Scientist: How does a nanobody grip a helical surface where exposed hydrophobic side chains lie among acids and arginines? The target is a Pseudomonas protein containing a TetR family transcriptional regulator C-terminal domain.

Target sequence: MAVVAQRYTHRFREELLSIEGQHAKAPDRLTAYAALFERTFAKDRRLCVCGMLGAESDSLPDAVVSEVERFFKVNLDWLTLVVADGQRAALITSNSTPEALAEAFLCALEGSMMVGRGMRSSRGPAEVGNTFLSTVLT

Starting nanobody, numbered sequentially rather than by an antibody scheme: QVQLVESGGGLVQPGGSLRLSCVDSRSTLSNSLNNWYRQAPGKERELVAALFLDGFTLYADSVKGRFTISRDNAKNTVYLQMRDLKPEDTAVYYCNLRLKDPRLADPWGQGTQVTVSS

This is the structural model for those sequences.
């Protein structure tokens, strides 16, 4: 499981840089992130592997827990940078810290898969993420 | 305000090496995404190397195996070590920091020219 988490982390670092190269503005980068999250994890109603491992962390080896933590830290650090860009440019209207808003956004993407699976809903991270963004975008 | 000063560019022959430096006037390097970009005449600026907040490095395909990004926090300096330089590496090279503080503009250096020609 640690190797799987490492592979997702490496993949996401590459995809995050690709999003930066393709989109200049924070709202577009956040929308692209939600789409990346969906095509990576939510296909065929699957859950995020790192989210599932995080939920079971008390019963997992330290090496697995450490790699799951790394995955989330890389993503939250990057999302924080994007939110800070958006707030600086007045494209994001929330007064929350960029760290708190980035965490809330990622939690919405993770939670969309868990709730959607439990509800047997077709809504996923892209749709739920865009709903979240509509509440904070200028 | 954070200010970046690049140095180390110059004229070099194909196959040669250069080491670019980017000095940060404030100690923000470890809490930021550190980037090197380049822009050749008539082309769009492109990212060539990134150093993530956790220390992981990524490179554009065109420079993989030849360029190395690194950071010395004690000297507040980000480096780009360039080896096996080619004419297509000719560009102005810029360092950039992506900051978490929304009150601060993401700083850019003024650029340093790298010219690779025989």
């Amino acid at each position: 499981m640690a190797v799987v988490a490492q592979r997702y982390t490496h993949r996401f670092r590459e995809e995050l840089l690709s999003i930066e190269g393709q989109h200049a503005k924070a709202p577009d980068r956040l929308t692209a992130y939600a789409a990346l999250f969906e095509r990576t994890f939510a296909k065929d109603r699957r859950l995020c592997v790192c989210g599932m491992l995080g939920a079971e962390s008390d019963s997992l080896p330290d090496a697995v827990v450490s790699e799951v933590e790394r995955f989330f830290k890389v993503n939250l650090d990057w999302l924080t940078l994007v939110v800070a860009d958006g707030q600086r440019a007045a494209l994001i209207t929330s007064n929350s810290t960029p760290e708190a808003l980035a965490e809330a956004f990622l939690c919405a993407l993770e939670g969309s898969m868990m709730v959607g699976r439990g509800m047997r809903s077709s809504r996923g991270p892209a749709e739920v993420g865009n709903t979240f963004l509509s509440t904070v975008l200028t | 305000q954070v200010q970046l000063v690049e140095s180390g560019g110059g004229l070099v022959q194909p196959g040669g090496s250069l080491r670019l430096s980017c000095v940060d006037s404030r100690s923000t390097l470890s809490n930021s995404l550190n980037n090197w970009y380049r822009q050749a005449p008539g082309k769009e600026r492109e990212l060539v190397a990134a150093l993530f907040l956790d220390g992981f490095t990524l490179y554009a395909d065109s420079v993989k195996g030849r360029f190395t990004i690194s950071r010395d926090n004690a000297k507040n300096t980000v480096y780009l070590q360039m080896r096996d330089l080619k004419p297509e590496d000719t560009a102005v090279y810029y360092c950039n920091l992506r900051l978490k503080d929304p009150r601060l503009a993401d700083p850019w250096g003024q650029g340093t020219q790298v010219t690779v020609s025989s």

Colleague: It has to cover the greasy patches while accommodating the charges around them. All the structures and outcomes here are model predictions, untested by experiment. Each mutant is compared with the parent, the best design so far.

Scientist: The binder's Leu33, in CDR1, rests against the target's Leu81. Would Leu33Ile be a predicted step backward?

Colleague: Yes, a large one. No reliable bound pose emerges. Isoleucine branches next to the backbone, so its shape may fit poorly here.

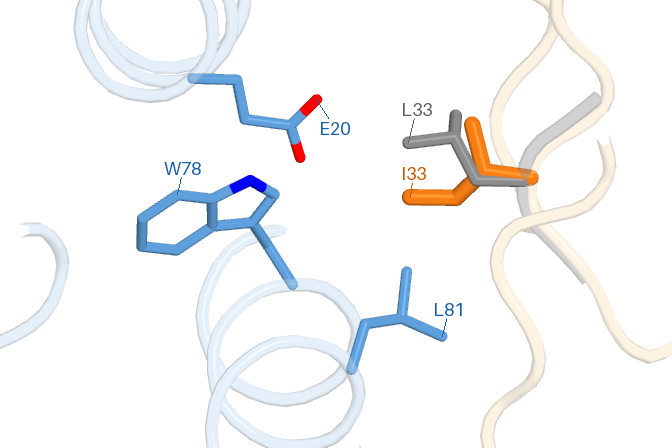
Leu33Ile overlaid on the parent's pose near Glu20, Trp78 and Leu81, with the old side chain gray, the new one orange and target residues blue. Dashes in these pictures mark polar contacts in a single prediction; the text follows the consensus of the predictions, so the two can differ.

Scientist: Pro102, in the binder's CDR3, lies against the target's Ala84 and Pro98. Would Pro102Asp be an upgrade?

Colleague: No, a severe predicted downgrade. The complex cannot be modelled with confidence. Aspartate probably loosens the loop and brings charge to a nonpolar contact.

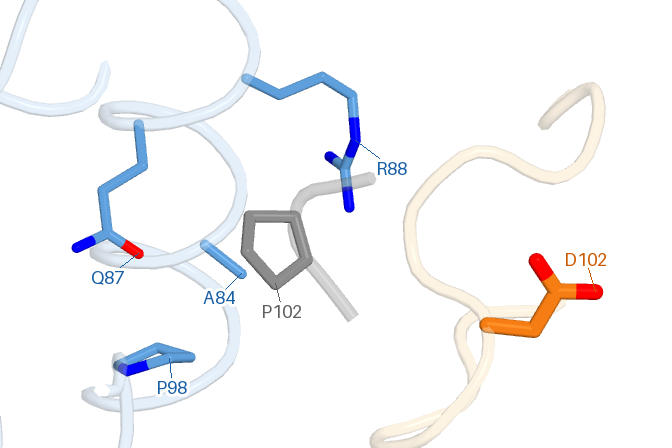
Pro102Asp overlaid on the parent's pose near Ala84, Gln87, Arg88 and Pro98.

Scientist: Leu58, in CDR2, touches the target's Arg13, Glu14 and Leu17. Is the Leu58Ala mutant a stronger binder?

Colleague: Yes, it is predicted to be stronger, and it becomes the parent. Alanine still touches Arg13 and Leu17. The binder's Asn35 gains a hydrogen bond to the target's Glu20, and framework Leu47 now reaches Glu20 and Gly21. Less bulk may let this face settle closer.

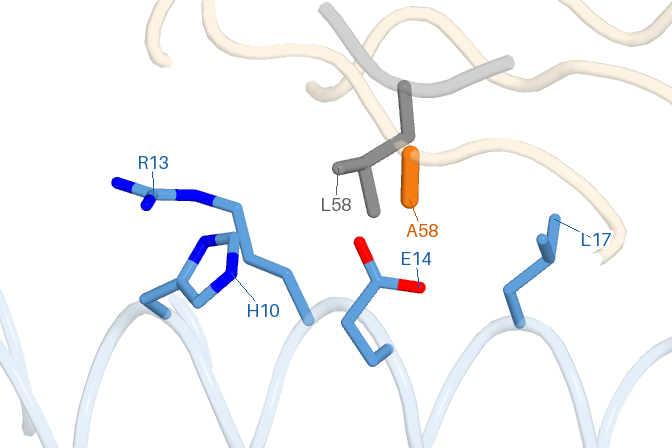
Leu58Ala with the target's His10, Arg13, Glu14 and Leu17.

Scientist: Leu104, in CDR3, hydrogen-bonds through its backbone to the target's Arg88. How does Leu104Tyr change affinity?

Colleague: The prediction leaves it about unchanged, so leucine stays. The bond survives, as a backbone contact can, though the binder's Ala58 slips off Arg13.

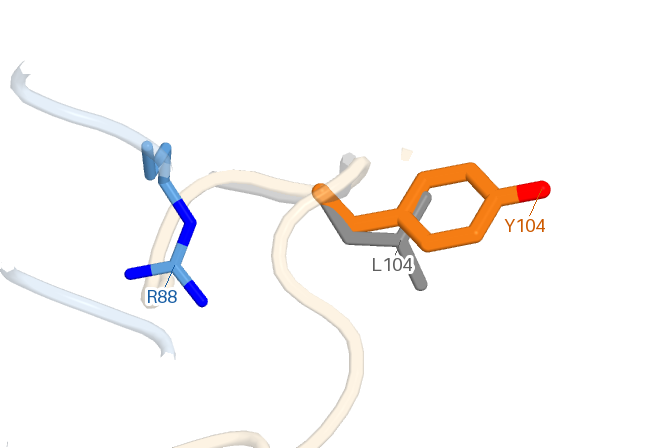
Leu104Tyr with the target's Arg88.

Scientist: Back to Leu33, against the target's Leu81. Does the nanobody bind better with Leu33Met?

Colleague: No, modelled binding is about the same. Methionine touches both Leu81 and the target's Trp78, and the binder's Leu53 also reaches Leu81. The extra contact brings no clear gain, and the parent stands.

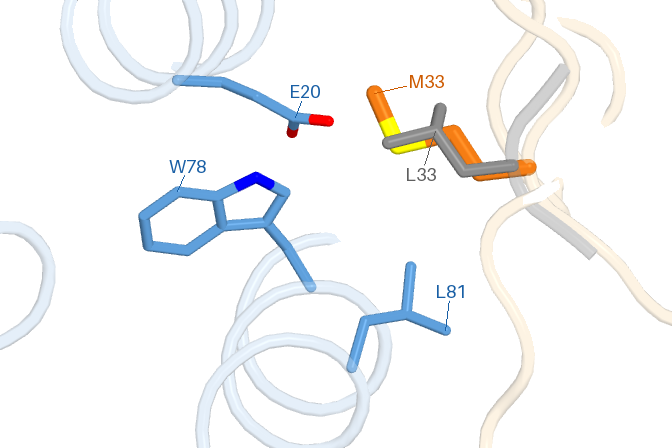
Leu33Met with the target's Glu20, Trp78 and Leu81.

Scientist: Lys100, in CDR3, lies along the target's Asp77, Thr80 and Leu81, forming a salt bridge with Asp77. Does Lys100Leu leave affinity intact?

Colleague: No, predicted affinity drops sharply. Leucine keeps Thr80 and Leu81 but loses Asp77, suggesting that the positive charge matters. The binder's Asp54 and Arg98 also lose packing against Val74 and Glu20, respectively.

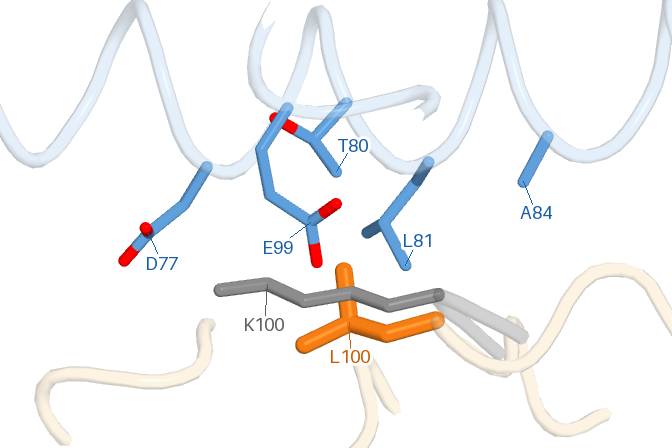
Lys100Leu with the target's Asp77, Thr80, Leu81, Ala84 and Glu99.

Scientist: Would a polar replacement for that salt-bridging lysine, Lys100Asn, be a step backward?

Colleague: Yes, predicted binding worsens. Asparagine only brushes the target around Thr80 and Leu81, and the binder's Asp54 again leaves Val74. Neither replacement pairs with Asp77, which likely takes both reach and charge. Lysine stays.

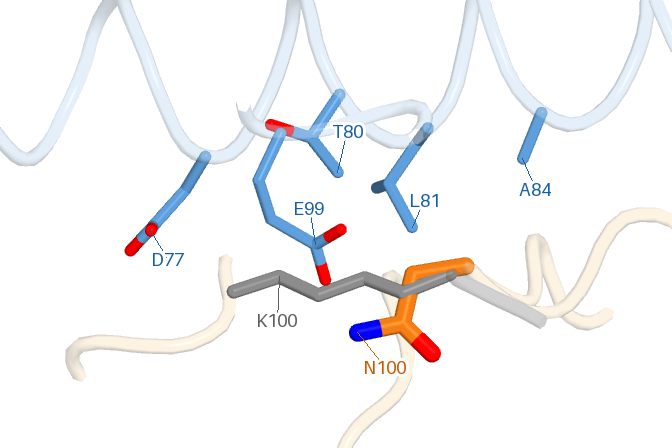
Lys100Asn with the target's Asp77, Thr80, Leu81, Ala84 and Glu99.

Scientist: Leu99, in CDR3, only grazes the target's Leu81, Ala84 and Arg88. Suppose we swap in asparagine. Is Leu99Asn an upgrade?

Colleague: No, the model makes it a major downgrade. Asparagine forms a backbone hydrogen bond to Arg88, and the binder's Phe56 reaches His10, but its Leu47, Asp54 and Ala58 all lose contacts. Leucine may support the loop's shape.

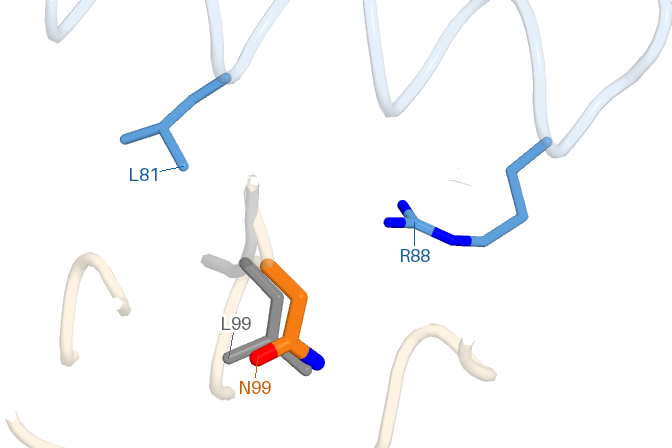
Leu99Asn with the target's Leu81 and Arg88.

Scientist: Leu53, in CDR2, leans on the target's Asp77. Is the Leu53Ala mutant stronger than the parent?

Colleague: No, it is predicted to be far weaker. Alanine makes no lasting contact, and the binder's Asn35 and Leu47 lose their hold around Glu20 and Gly21. Leucine's bulk may brace the whole face.

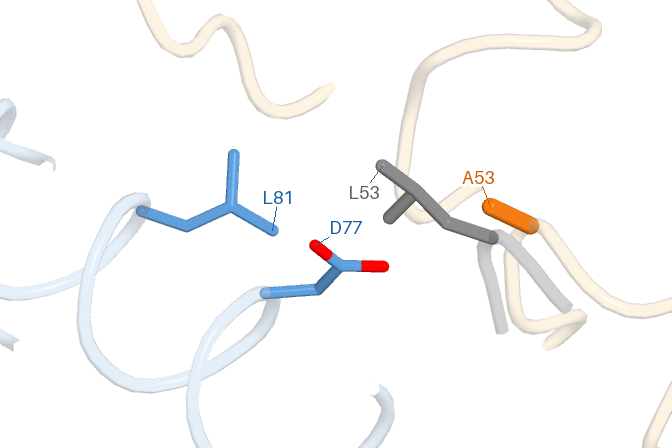
Leu53Ala with the target's Asp77 and Leu81.

Scientist: How does Leu33Glu, at the contact with the target's Leu81, change affinity?

Colleague: It lowers predicted affinity greatly. Glutamate still touches Leu81 but sits near the target's Glu20, where repulsion is likely. Despite some new packing elsewhere, the bond from the binder's Asn35 to Glu20 disappears, and its Leu47 and Phe52 lose contacts.

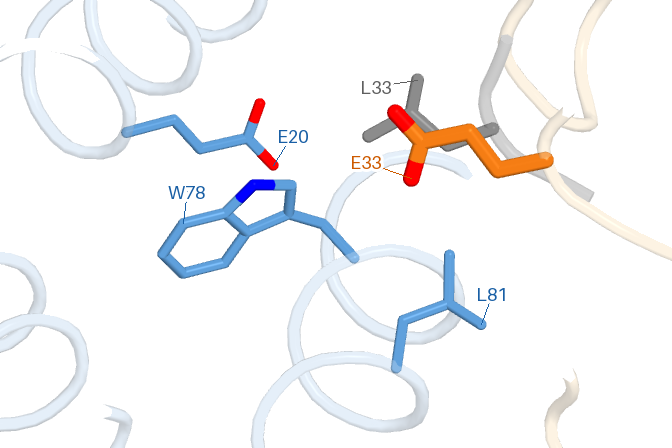
Leu33Glu with the target's Glu20, Trp78 and Leu81.

Scientist: Asp101, in CDR3, makes a backbone hydrogen bond to the target's Arg88. Is binding better with Asp101Ile?

Colleague: No, computed binding is much worse. That bond persists, so it cannot explain the loss, but the binder's Asp54, Ala58 and Arg98 shed contacts. Perhaps aspartate stabilizes the loop.

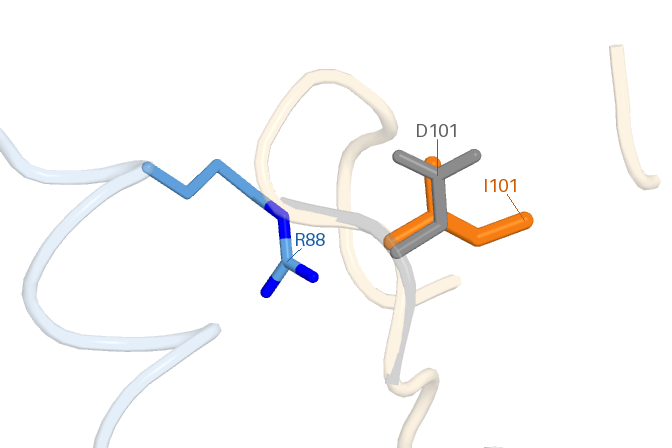
Asp101Ile with the target's Arg88.

Scientist: Leu104 also meets the target's Arg88 through its backbone. Does Leu104Ile leave affinity intact?

Colleague: Yes, predicted affinity is intact, and so is the bond. This side chain seems to matter little, and the parent is retained.

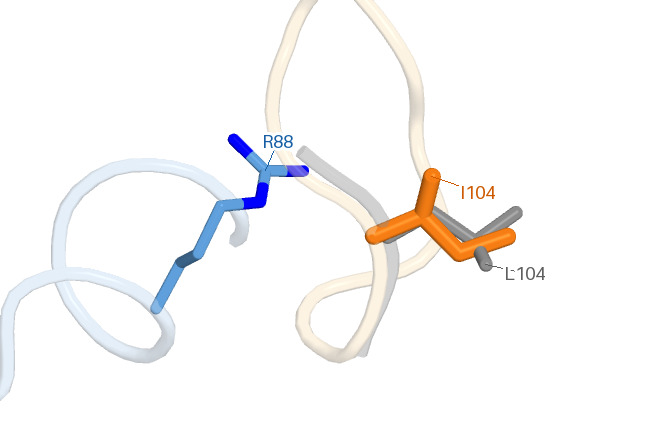
Leu104Ile with the target's Arg88.

Scientist: Phe56, in CDR2, rests on the target's Arg13. Would Phe56Glu be a step backward?

Colleague: No, a predicted step forward, and it joins Ala58 in the new parent. Glutamate keeps the Arg13 contact. No new salt bridge appears in this mutant, but an acid plausibly suits the positive surroundings of the target's Arg13 and Arg70.

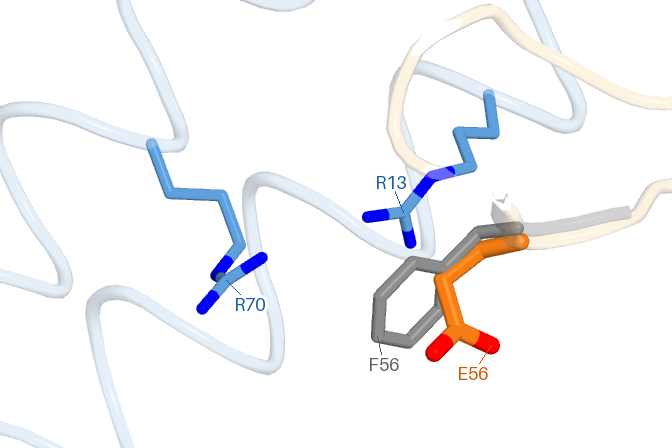
Phe56Glu with the target's Arg13 and Arg70.

Scientist: Arg98, in CDR3, touches the target's Leu81 and forms a salt bridge with Glu20, though it lies near the target's Arg29 and Arg88. Would Arg98Tyr be an upgrade?

Colleague: No, a steep predicted downgrade, with no dependable pose. Pairing with Glu20 probably outweighs any repulsion from those arginines, and a rigid ring may also fit badly.

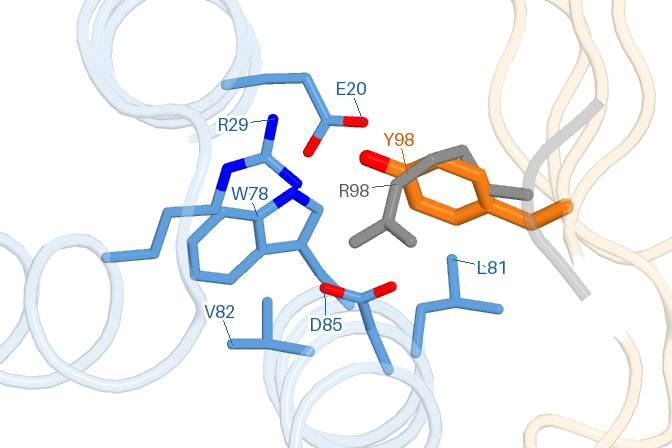
Arg98Tyr overlaid on the parent's pose near Glu20, Arg29, Trp78, Leu81, Val82 and Asp85.

Scientist: With Glu56 in place, Leu104 still has its backbone bond to the target's Arg88. Is Leu104Tyr stronger in this parent?

Colleague: No, the two are equivalent in the model. Tyrosine again preserves the bond, and leucine stays.

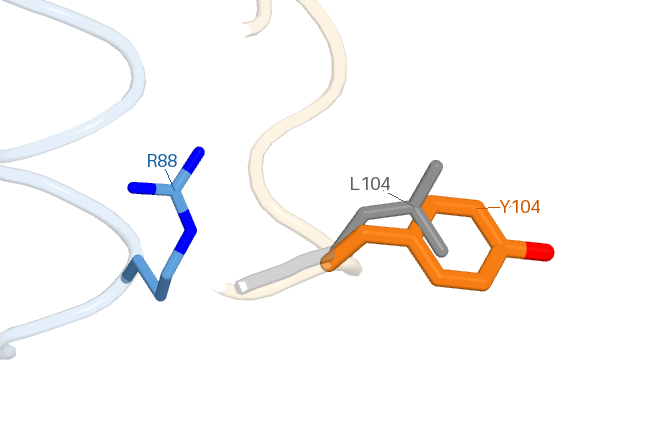
Leu104Tyr with the target's Arg88.

Scientist: And how does Leu33Met, beside the target's Leu81, change affinity in this parent?

Colleague: Predicted affinity hardly moves, so it is not carried forward. Methionine touches Glu20, Trp78 and Leu81, while the binder's Arg98 gains a salt bridge to Asp85 and its Leu53 and Leu99 add contacts. A fuller interface is not necessarily a better one.

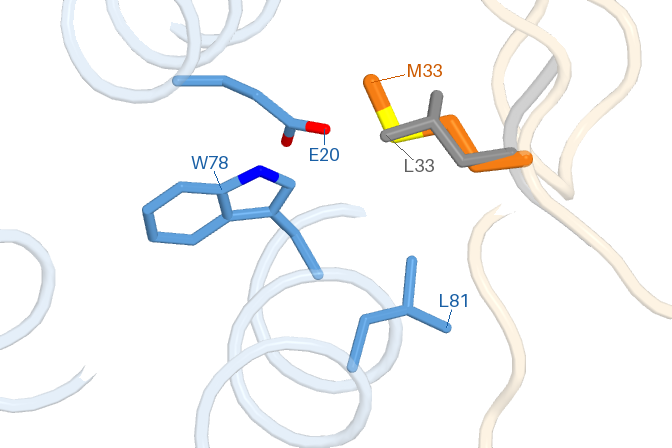
Leu33Met with the target's Glu20, Trp78 and Leu81.

Scientist: Thr57, in CDR2, just skims the target's Arg13. Does the nanobody bind better with Thr57Pro?

Colleague: Yes, it is predicted to bind better, and this becomes the parent. Proline scarcely meets Arg13 either, but the binder's Asp54 gains packing against Arg70, and Leu33 against Glu20. Proline may stiffen CDR2 in a favorable shape.

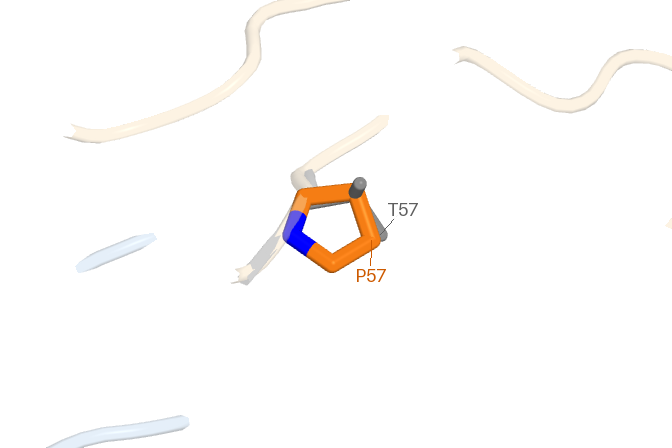
Thr57Pro, with no target residue close enough to be drawn.

Scientist: Leu33 now touches the target's Glu20 and Leu81. Does Leu33His leave affinity intact?

Colleague: Yes, modelled affinity holds, and leucine is kept. Histidine retains only Leu81. The binder's Arg98 gains bonds to Asp85 and the Leu81 backbone, while Asp54 loses packing against Arg70, so the changes may offset each other.

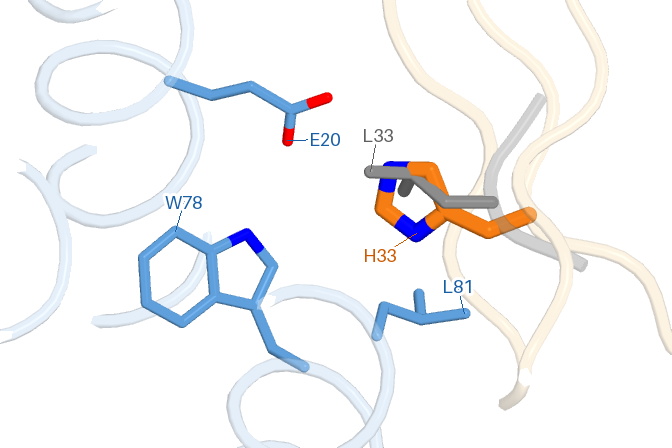
Leu33His with the target's Glu20, Trp78 and Leu81.

Scientist: Which design is best overall?

Colleague: The one combining Leu58Ala, Phe56Glu and Thr57Pro. It is predicted to bind far better than the starting nanobody, with a confidently modelled interface.

Final sequence: QVQLVESGGGLVQPGGSLRLSCVDSRSTLSNSLNNWYRQAPGKERELVAALFLDGEPAYADSVKGRFTISRDNAKNTVYLQMRDLKPEDTAVYYCNLRLKDPRLADPWGQGTQVTVSS

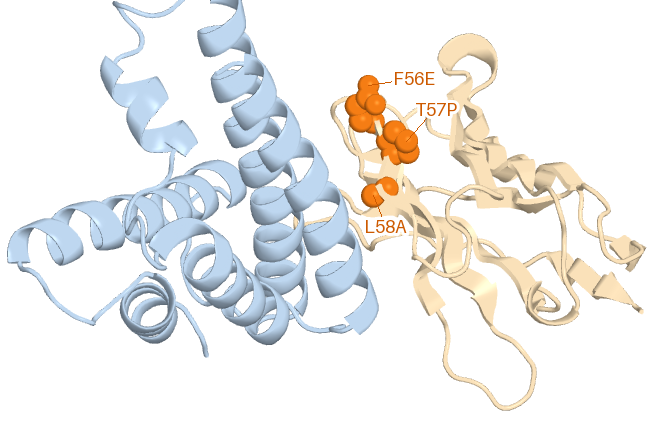
The final complex, with the target pale blue, the binder pale orange and the substituted side chains as orange spheres.

Scientist: So what does this target want from a binder?

Colleague: The predictions favor matched charges around hydrophobic contacts. The binder's Arg98 and Lys100 supply long, positive side chains for the target's Glu20 and Asp77. In the final model, its Asp54 pairs with Arg13 and Arg70, Glu56 with Arg70, Lys64 with Glu14, and Asp106 with Arg88, which the CDR3 backbone also holds. The binder's Leu47 and Phe52 cover the target's Leu17 and Leu16, and Asn35 hydrogen-bonds to Glu20.

On the binder, they favor a small residue at 58, proline at 57 and 102, leucine at 53 and 99, and aspartate at 101. Position 33 accepts leucine, methionine or histidine, and 104 accepts leucine, isoleucine or tyrosine. They argue against isoleucine or an acid at 33, against removing the charge at 98 or 100, and against assuming that a residue with little direct contact is free to change.